Side-chain changes in a minibinder against a DUF2383 domain-containing protein

The target was a DUF2383 domain-containing protein from Cytophagales: MIKNDDIVEDLNELVKINNDRIQGYMKAVEDTEDTQLDHLFNEMIVQSQNFRSQLADHIVRIDGSAVSDATTTDVSSKIHRAWIDIKSALTGKDRDTVLSSVTFGENAAVEAYESAIENDKLPAYIKEDLTSQLSQLKAAREKMEALKTK

The starting binder was: PPPLLTREDVDELMRELDREFAAANAADERAAGPGSAGRRRRRARRRRAFRAQFRDFLEDILERQRRNQ

Predicted complex (target, then binder):
């Protein structure tokens, strides 16, 4: 097994996490009628679309293949299933429930990025980009937490 | 009114998640090649972190329901 396959697999996991994040925020927009929150949620969707583009560029540069081929039945698939199943079962559309749901998604994304950054085989330029994306995810998490009623 | 999440629902969801992650960990072991041990360890740690976060999320929902009654 070569070093680049390990890196590509980690990057594809982050692509899947950003797909999950997009779907989570799209559901959040569906579930709330607060226009200011919906604007913020749409900004997070765009953020993950941009992260995905950056990750795809790294994958193509390393190995020349499409993003879709590093898939396993691993944690990303289970995270996505559990997230969707929980949102479907709860049916709550109140503001704090929606914010709790997106905060849970942000925690999962932060953990995935922190795990990927621990890969000591990452080239420095990739690690820099992942660290920047992680910083933005942490800022988003803090913002969503601050909007919740205590 | 929409159905409320119960403690029994939380317990069942956690058991299902545990079964799914046990299967995923076993699949990672079966697919292991040379040099994959670090990646498998990181994945297992992520699943444990997800489990803790998922439980915390469900507990938050239960508490919010209790306050609204």
């Amino acid at each position: 097994m070569i070093k680049n396959d390990d890196i590509v697999e980690d990057l594809n996991e982050l692509v899947k996490i950003n797909n999950d994040r997009i779907q989570g925020y799209m559901k959040a927009v569906e579930d709330t009628e607060d226009t200011q929150l919906d604007h913020l949620f749409n900004e997070m969707i765009v953020q993950s679309q941009n992260f995905r583009s950056q990750l795809a560029d790294h994958i193509v540069r390393i190995d020349g293949s499409a993003v879709s081929d590093a898939t396993t039945t691993d944690v990303s698939s289970k995270i996505h299933r559990a997230w969707i199943d929980i949102k479907s079962a709860l049916t709550g559309k109140d503001r704090d429930t929606v914010l709790s749901s997106v905060t849970f998604g942000e925690n999962a994304a932060v953990e995935a990025y922190e795990s990927a950054i621990e890969n000591d085989k990452l080239p420095a330029y990739i690690k820099e980009d992942l660290t920047s994306q992680l910083s933005q995810l942490k800022a988003a998490r803090e913002k969503m937490e601050a909007l919740k009623t205590k | 009114p929409p159905p409320l999440l119960t403690r029994e629902d939380v317990d069942e969801l956690m058991r299902e998640l545990d079964r799914e992650f046990a299967a995923a960990n076993a699949a990672d072991e079966r697919a292991a090649g040379p040099g994959s041990a670090g990646r498998r360890r990181r994945r297992a740690r992520r699943r444990r972190a997800f489990r803790a976060q998922f439980r915390d999320f469900l507990e938050d929902i239960l508490e919010r329901q209790r306050r609204n009654q």

All structures came from models, and all effects on binding were predicted by scoring them, not measured.

1. The first design combined the binder changes Arg39→Lys/Phe54→Asp, and predicted affinity fell sharply from that of the template (the best design so far, here the starting binder). On the binder's second helix, Arg39 had formed salt bridges with target Asp6 and Glu9, while Phe54 had rested against target Phe104. The variant could not be placed reliably on the target. Burying a carboxylate beside an aromatic ring is costly, which made Asp54 the likelier cause, although it was not tested alone.

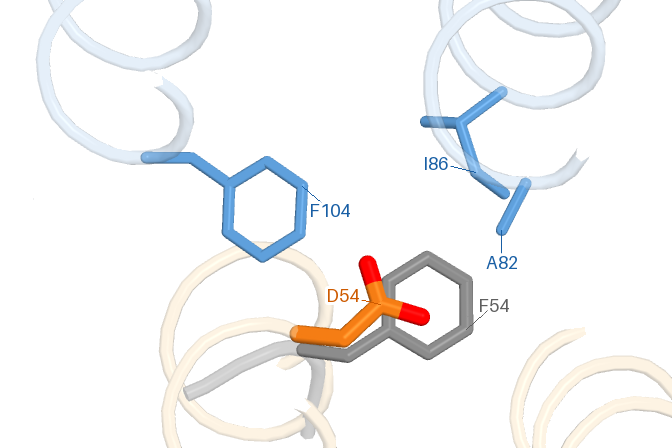
Phe54→Asp, overlaid on the template's pose near target Ala82, Ile86 and Phe104, with the old side chain gray, the new one orange and target residues blue. Each close-up shows one of several predicted models, with close polar atoms joined by dashes; some don't hold up in repeat predictions, and the text doesn't count them.

2. Arg46→Glu left predicted affinity about level, and the template was kept. The arginine had paired with target Glu13 and lain against target Ala112 and Ser115. Glutamate retained the Ala112 contact but put a negative charge near Glu13, which also lost its bridge to binder Arg43. Tolerance of a full charge reversal suggested that these salt bridges brought little net benefit.

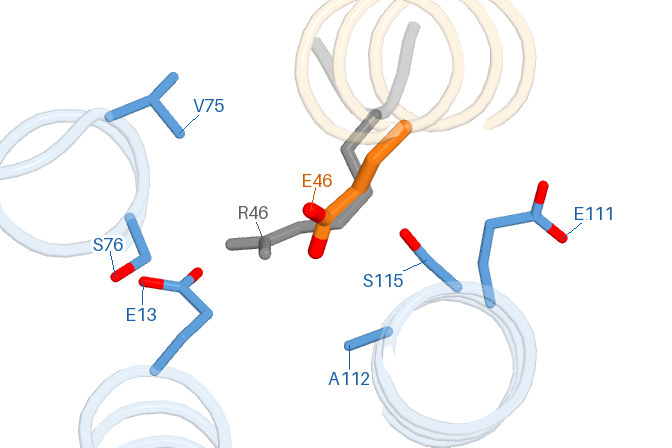
Arg46→Glu beside target Glu13, Ala112 and Ser115.

3. With Arg47→Leu/Leu58→Val, the design was comparable by the score and was not adopted. Binder position 47 exchanged a glancing contact with target Asp74 for nonpolar packing against target Ile79. Position 58 stayed marginal, brushing target Leu90 instead of Ile86. The added hydrophobic contact thus gave no evident advantage in this pairing.

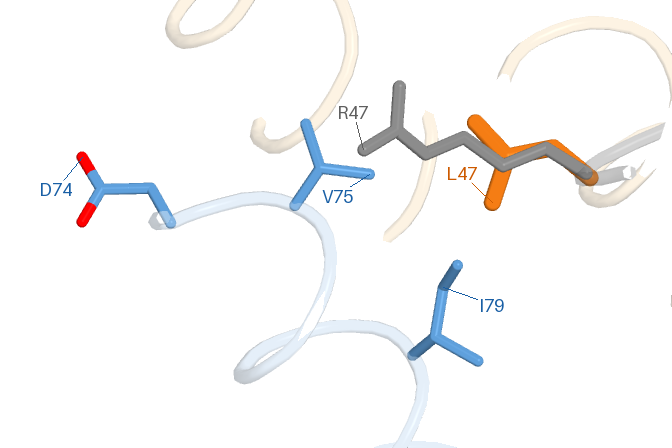
Arg47→Leu with target Asp74, Val75 and Ile79.

4. Arg46→Lys/Leu58→Pro was predicted to impair binding severely. No dependable bound arrangement emerged to compare with the template, in which Arg46 bridged to target Glu13 and Leu58 only grazed target Ile86. Lysine preserved the charge at a position that had tolerated even glutamate, so suspicion fell on proline. Lacking a backbone amide hydrogen, it may have disrupted the second helix, which carried most of the interface.

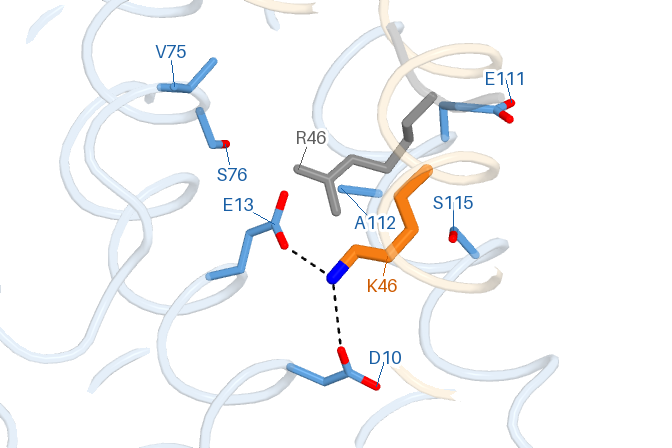
Arg46→Lys near target Glu13, Ala112 and Ser115.

5. The design carrying Arg42→His/Phe54→His was far inferior by the score. Binder Arg42 had made a salt bridge with target Asp10, a hydrogen bond to the backbone of target Ser115 and a contact with target Asn119. Histidine, shorter and mostly neutral, would struggle to reproduce these, and it is more polar than the phenylalanine that had met target Phe104. Either change could have been responsible, and the variant's placement was too uncertain to tell.

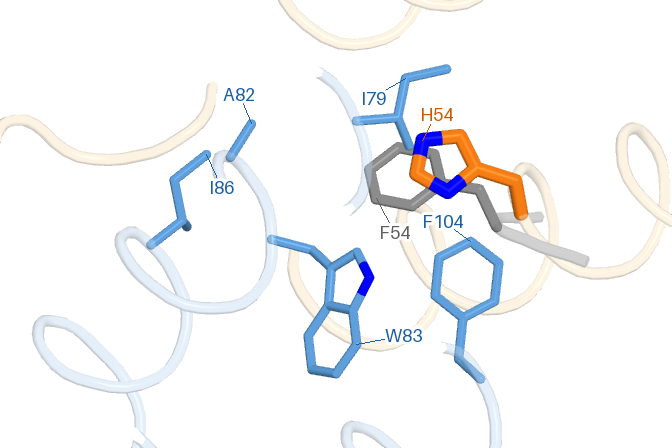
Phe54→His among target Ile79, Trp83, Ile86 and Phe104.

6. After Arg45→Thr/Arg47→Tyr, predicted affinity fell steeply. In the template, Arg45 had paired with target Glu118 and Arg47 had skimmed target Asp74, but the variant gave no trustworthy complex. Position 47 had already accepted leucine, so its charge seemed dispensable. Loss of the Glu118 bridge, threonine's weak helix preference and tyrosine's bulk all remained possible causes.

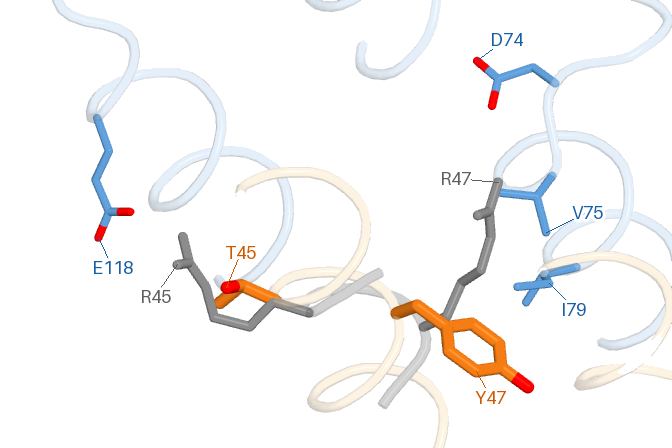
Arg45→Thr/Arg47→Tyr with target Asp74, Val75, Ile79 and Glu118.

7. With Arg43→Lys/Gln53→Asp, predicted affinity rose greatly, and this design became the template. Binder Arg43 had bridged to target Glu9, Glu13 and Asp74, whereas lysine kept only the link to Glu9. Like the glutamine before it, Asp53 lay against target Phe104 and Asn107, but it also placed its charge near target Glu111. Fewer salt bridges and a possible repulsion did not explain the gain, and neither change could be credited separately.

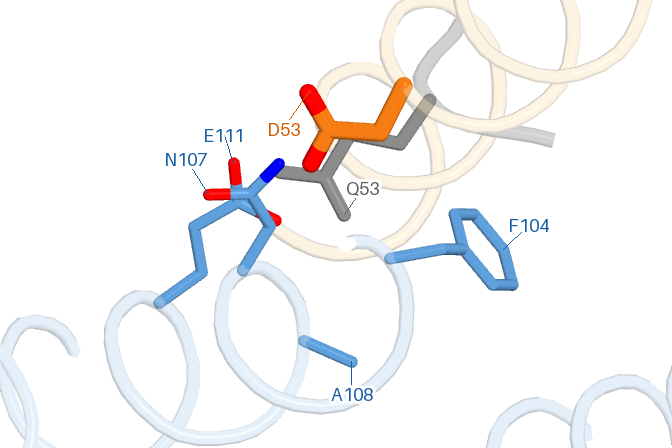
Gln53→Asp beside target Phe104, Asn107, Ala108 and Glu111.

8. Arg45→Lys/Phe57→Met was inferior to the new template by the score. Lys45 scarcely reached target Glu118, with which arginine had formed a salt bridge. Binder Phe57 had nestled among target Trp83, Ser100, Ser101 and Phe104, and methionine kept only Ser100 and Phe104. Binder Arg64 also lost its bridge to target Asp96, though binder Arg39 gained packing against target Asp6. Shorter reach at 45, loss of the broad ring at 57, or both plausibly caused the decline.

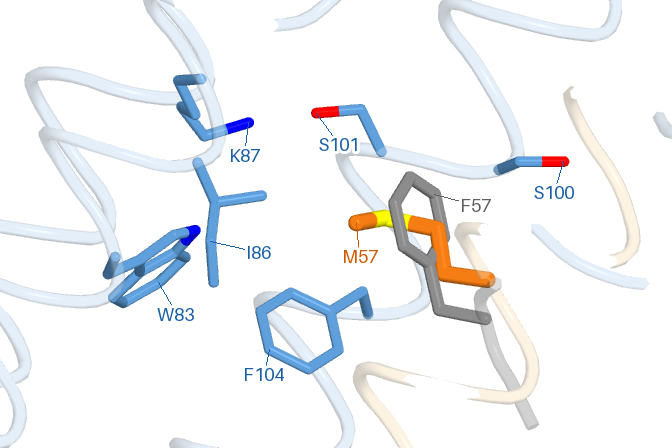
Phe57→Met among target Trp83, Ser100, Ser101 and Phe104.

9. Arg39→Ile/Arg42→Tyr brought a large fall in predicted affinity. The changes removed the positive charges that had paired with target Asp6, Glu9 and Asp10, and the binder no longer settled into a credible pose. Both designs that had replaced Arg42 had now fared badly, hinting that its salt bridge and backbone hydrogen bond mattered, although each carried a second change.

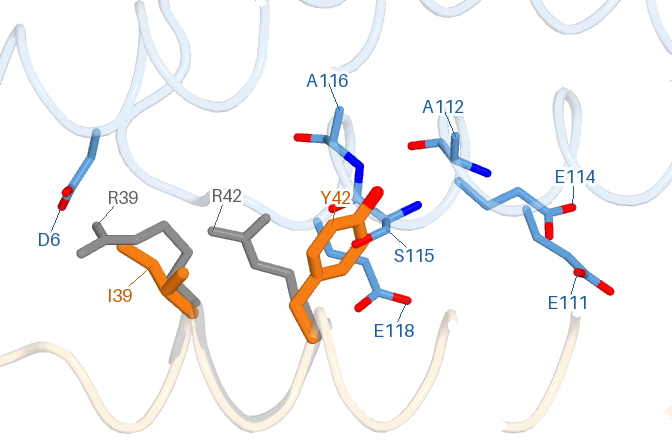
Arg39→Ile/Arg42→Tyr, overlaid on the template's pose near target Asp6, Ser115 and Glu118.

10. The pair Arg46→His/Phe57→Val was predicted to impair binding greatly. Binder Arg46 had bridged to target Glu13 and Asp74, and Phe57 had covered the patch around target Trp83 and Phe104. The new contacts could not be assigned with confidence. Given the earlier tolerance at 46, valine was the stronger suspect, since it is much smaller than phenylalanine and its branched shape suits helices poorly.

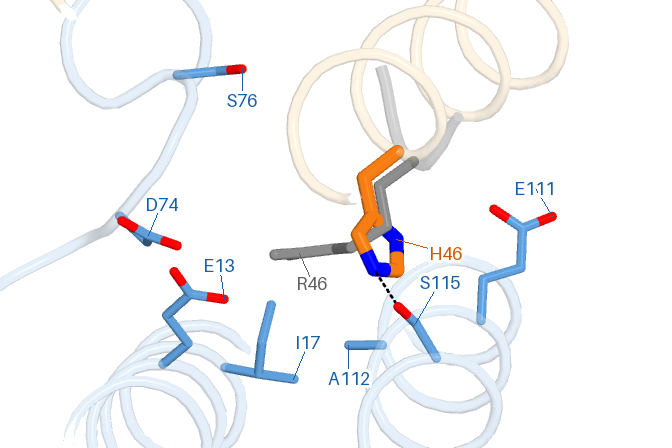
Arg46→His near target Glu13, Asp74, Ala112 and Ser115.

11. Phe21→Ile/Arg46→Gln was superior by the score, and both changes entered the template. Gln46 hydrogen-bonded to target Glu13 and stayed against target Ala112, giving up arginine's salt bridges. On the first helix, Ile21 lightly touched target Val75 and Ile79, where phenylalanine had brushed only Ile79. Bridges from binder Arg39 to target Asp6 and from binder Lys43 to target Glu9 also disappeared. A neutral amide may have been cheaper to bury partly at 46 than a charge, but the gain could also have come from Ile21.

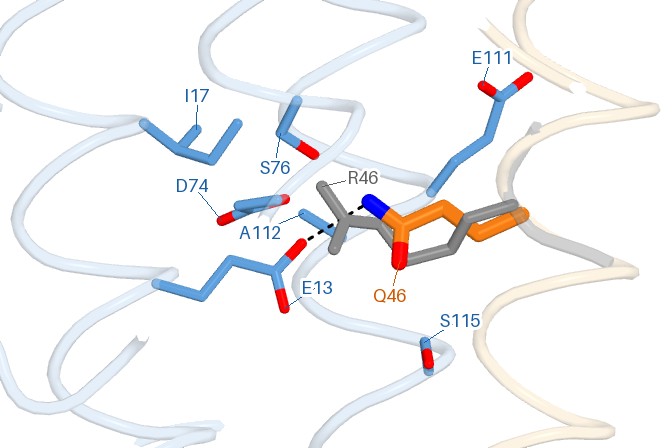
Arg46→Gln with target Glu13, Asp74, Ala112 and Ser115.

12. Phe57→Asp/Asp60→Ser made the design far inferior by the score. Asp57 still touched target Phe104 and gained a hydrogen bond to target Trp83 and a salt bridge with target Lys87, while binder Leu58 and Ile61 also met Trp83. However, Ser60 dropped the hydrogen bond to target Ser100, binder Phe50 left target Ala108, and binder Arg64 left target Asp96. The new polar bonds probably could not repay these losses and the cost of placing a charge among aromatic rings.

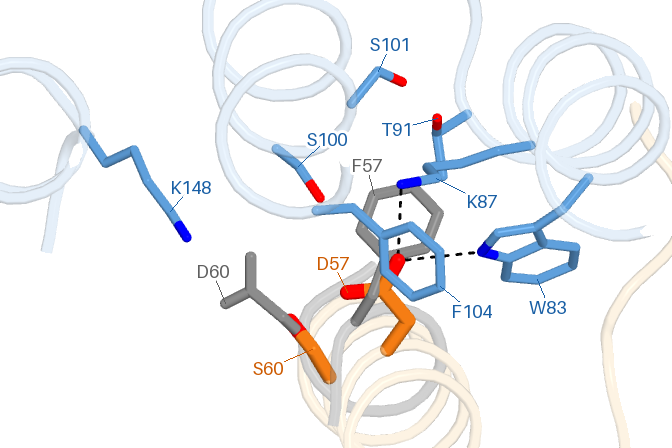
Phe57→Asp/Asp60→Ser among target Trp83, Lys87, Ser100 and Phe104.

13. Arg64→Ile was predicted to improve binding and was carried into the template. The arginine had formed a salt bridge with target Asp96 but also sat near the positive target Lys148. Isoleucine stayed against Asp96 without that like-charge pairing, and binder Arg67 took over the bridge. This single change seemed to relieve a repulsion while a neighbor one helical turn away preserved the attraction.

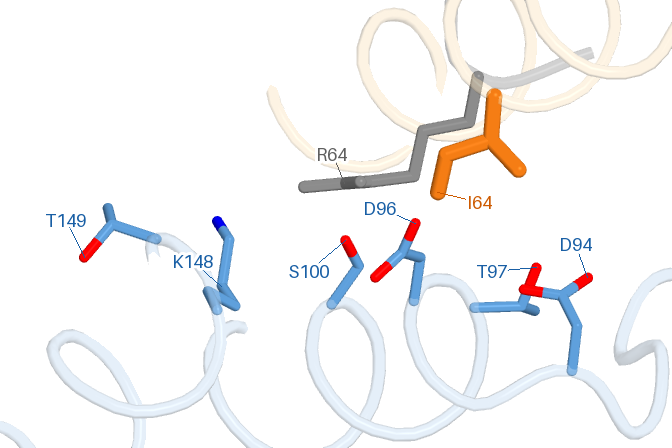
Arg64→Ile beside target Asp96, Thr97 and Lys148.

14. Arg39→Asn made little difference to predicted affinity and was not kept. Asparagine had no lasting contact in place of arginine's bridges to target Glu9 and Asp10, and binder Phe50 lost target Ala108. In possible compensation, binder Glu20 met target Ile79, and binder Arg42 and Gln46 gained hydrogen bonds to target Ser115 and Glu13, respectively. Arg39 thus appeared dispensable here, which pointed toward positions 54 and 42 in designs 1 and 9.

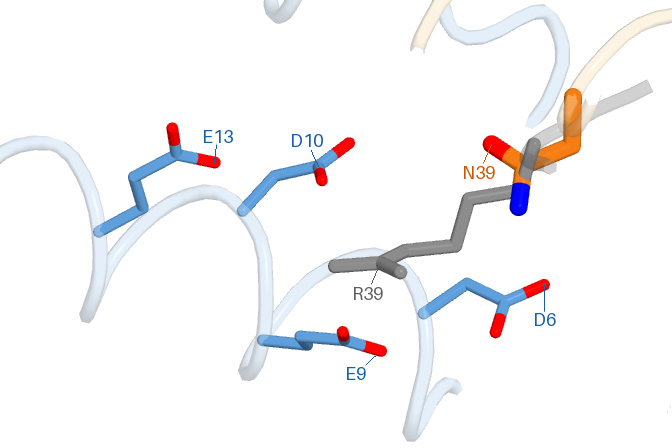
Arg39→Asn near target Asp6, Glu9, Asp10 and Glu13.

15. The Glu16→Leu design scored about the same as the template, which stayed in place. This first-helix glutamate had made no persistent contact, and leucine only just reached target Ile86. So slight a touch presumably buried too little nonpolar surface to matter.

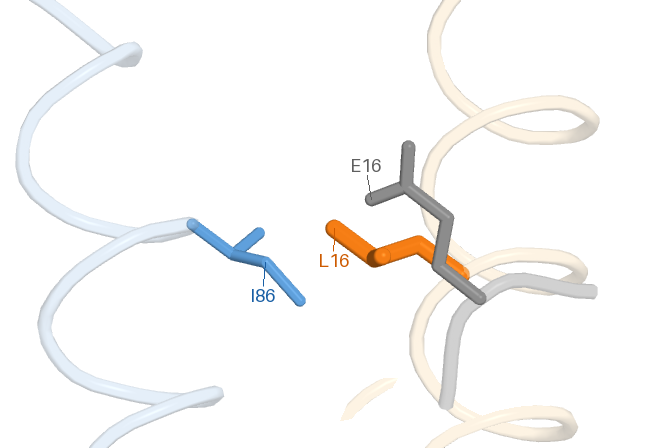
Glu16→Leu with target Ile86.

16. Leu13→Met left predicted binding essentially unchanged, and the template was retained. Binder Leu13 had leaned on target Ile86, whereas the more flexible methionine found no stable partner. Together with design 15, this suggested that contacts from this stretch of the first helix contributed little.

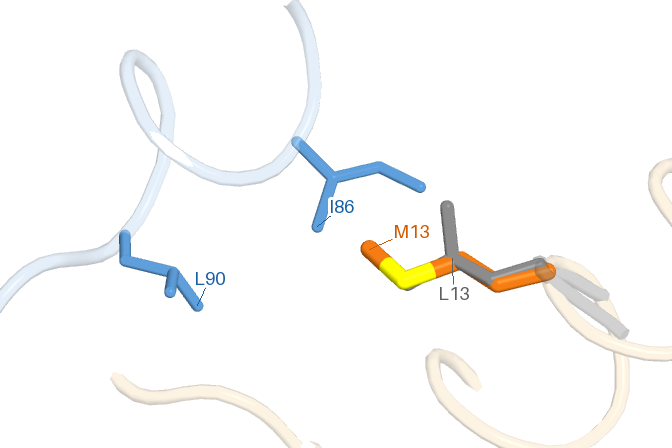
Leu13→Met beside target Ile86 and Leu90.

The best design overall was design 13, which carried Phe21→Ile/Arg43→Lys/Arg46→Gln/Gln53→Asp/Arg64→Ile. It was far superior to the start by the score, and its interface was modelled with confidence. Its sequence was: PPPLLTREDVDELMRELDREIAAANAADERAAGPGSAGRRRRKARQRRAFRADFRDFLEDILEIQRRNQ

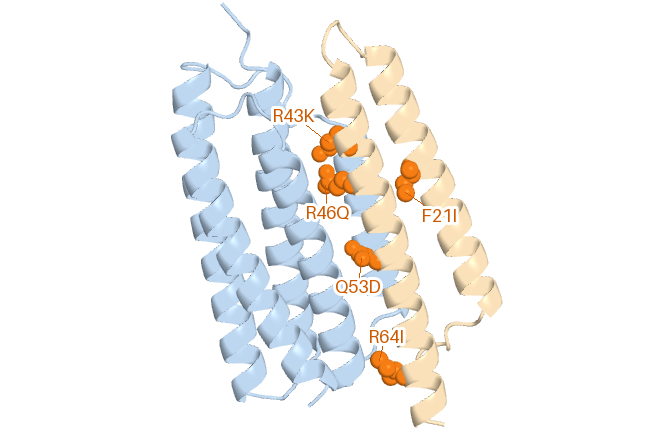
The whole final complex, with the target pale blue, the binder pale orange and the side chains that differ from the start as orange spheres.

The predictions favored a binder whose intact second helix presented Phe50, Phe54 and Phe57 to target Phe104 and its surroundings, including Ile79 and Trp83. On one side of this aromatic center, they favored long positive side chains, with Arg42 reaching target Asp10 and the Ser115 backbone and Arg45 reaching target Glu118. These preferences were inferred from paired changes, and that for Phe50 from contacts alone. On the other side, binder Asp60 engaged target Ser100 and Lys148, and the clearest single preference was for uncharged isoleucine at 64, with binder Arg67 pairing with target Asp96.

The predictions also favored Lys43 together with Asp53, for reasons the contacts did not reveal, and neutral, polar Gln46 together with Ile21. Binder positions 13, 16 and 39 each tolerated a replacement made alone. The features to avoid appeared to be proline within the binding helix, smaller or more polar residues at 54 and 57, loss of arginine at 42 or 45, and a positive charge beside target Lys148. Although much of this target surface was acidic, more salt bridges did not reliably mean higher predicted affinity.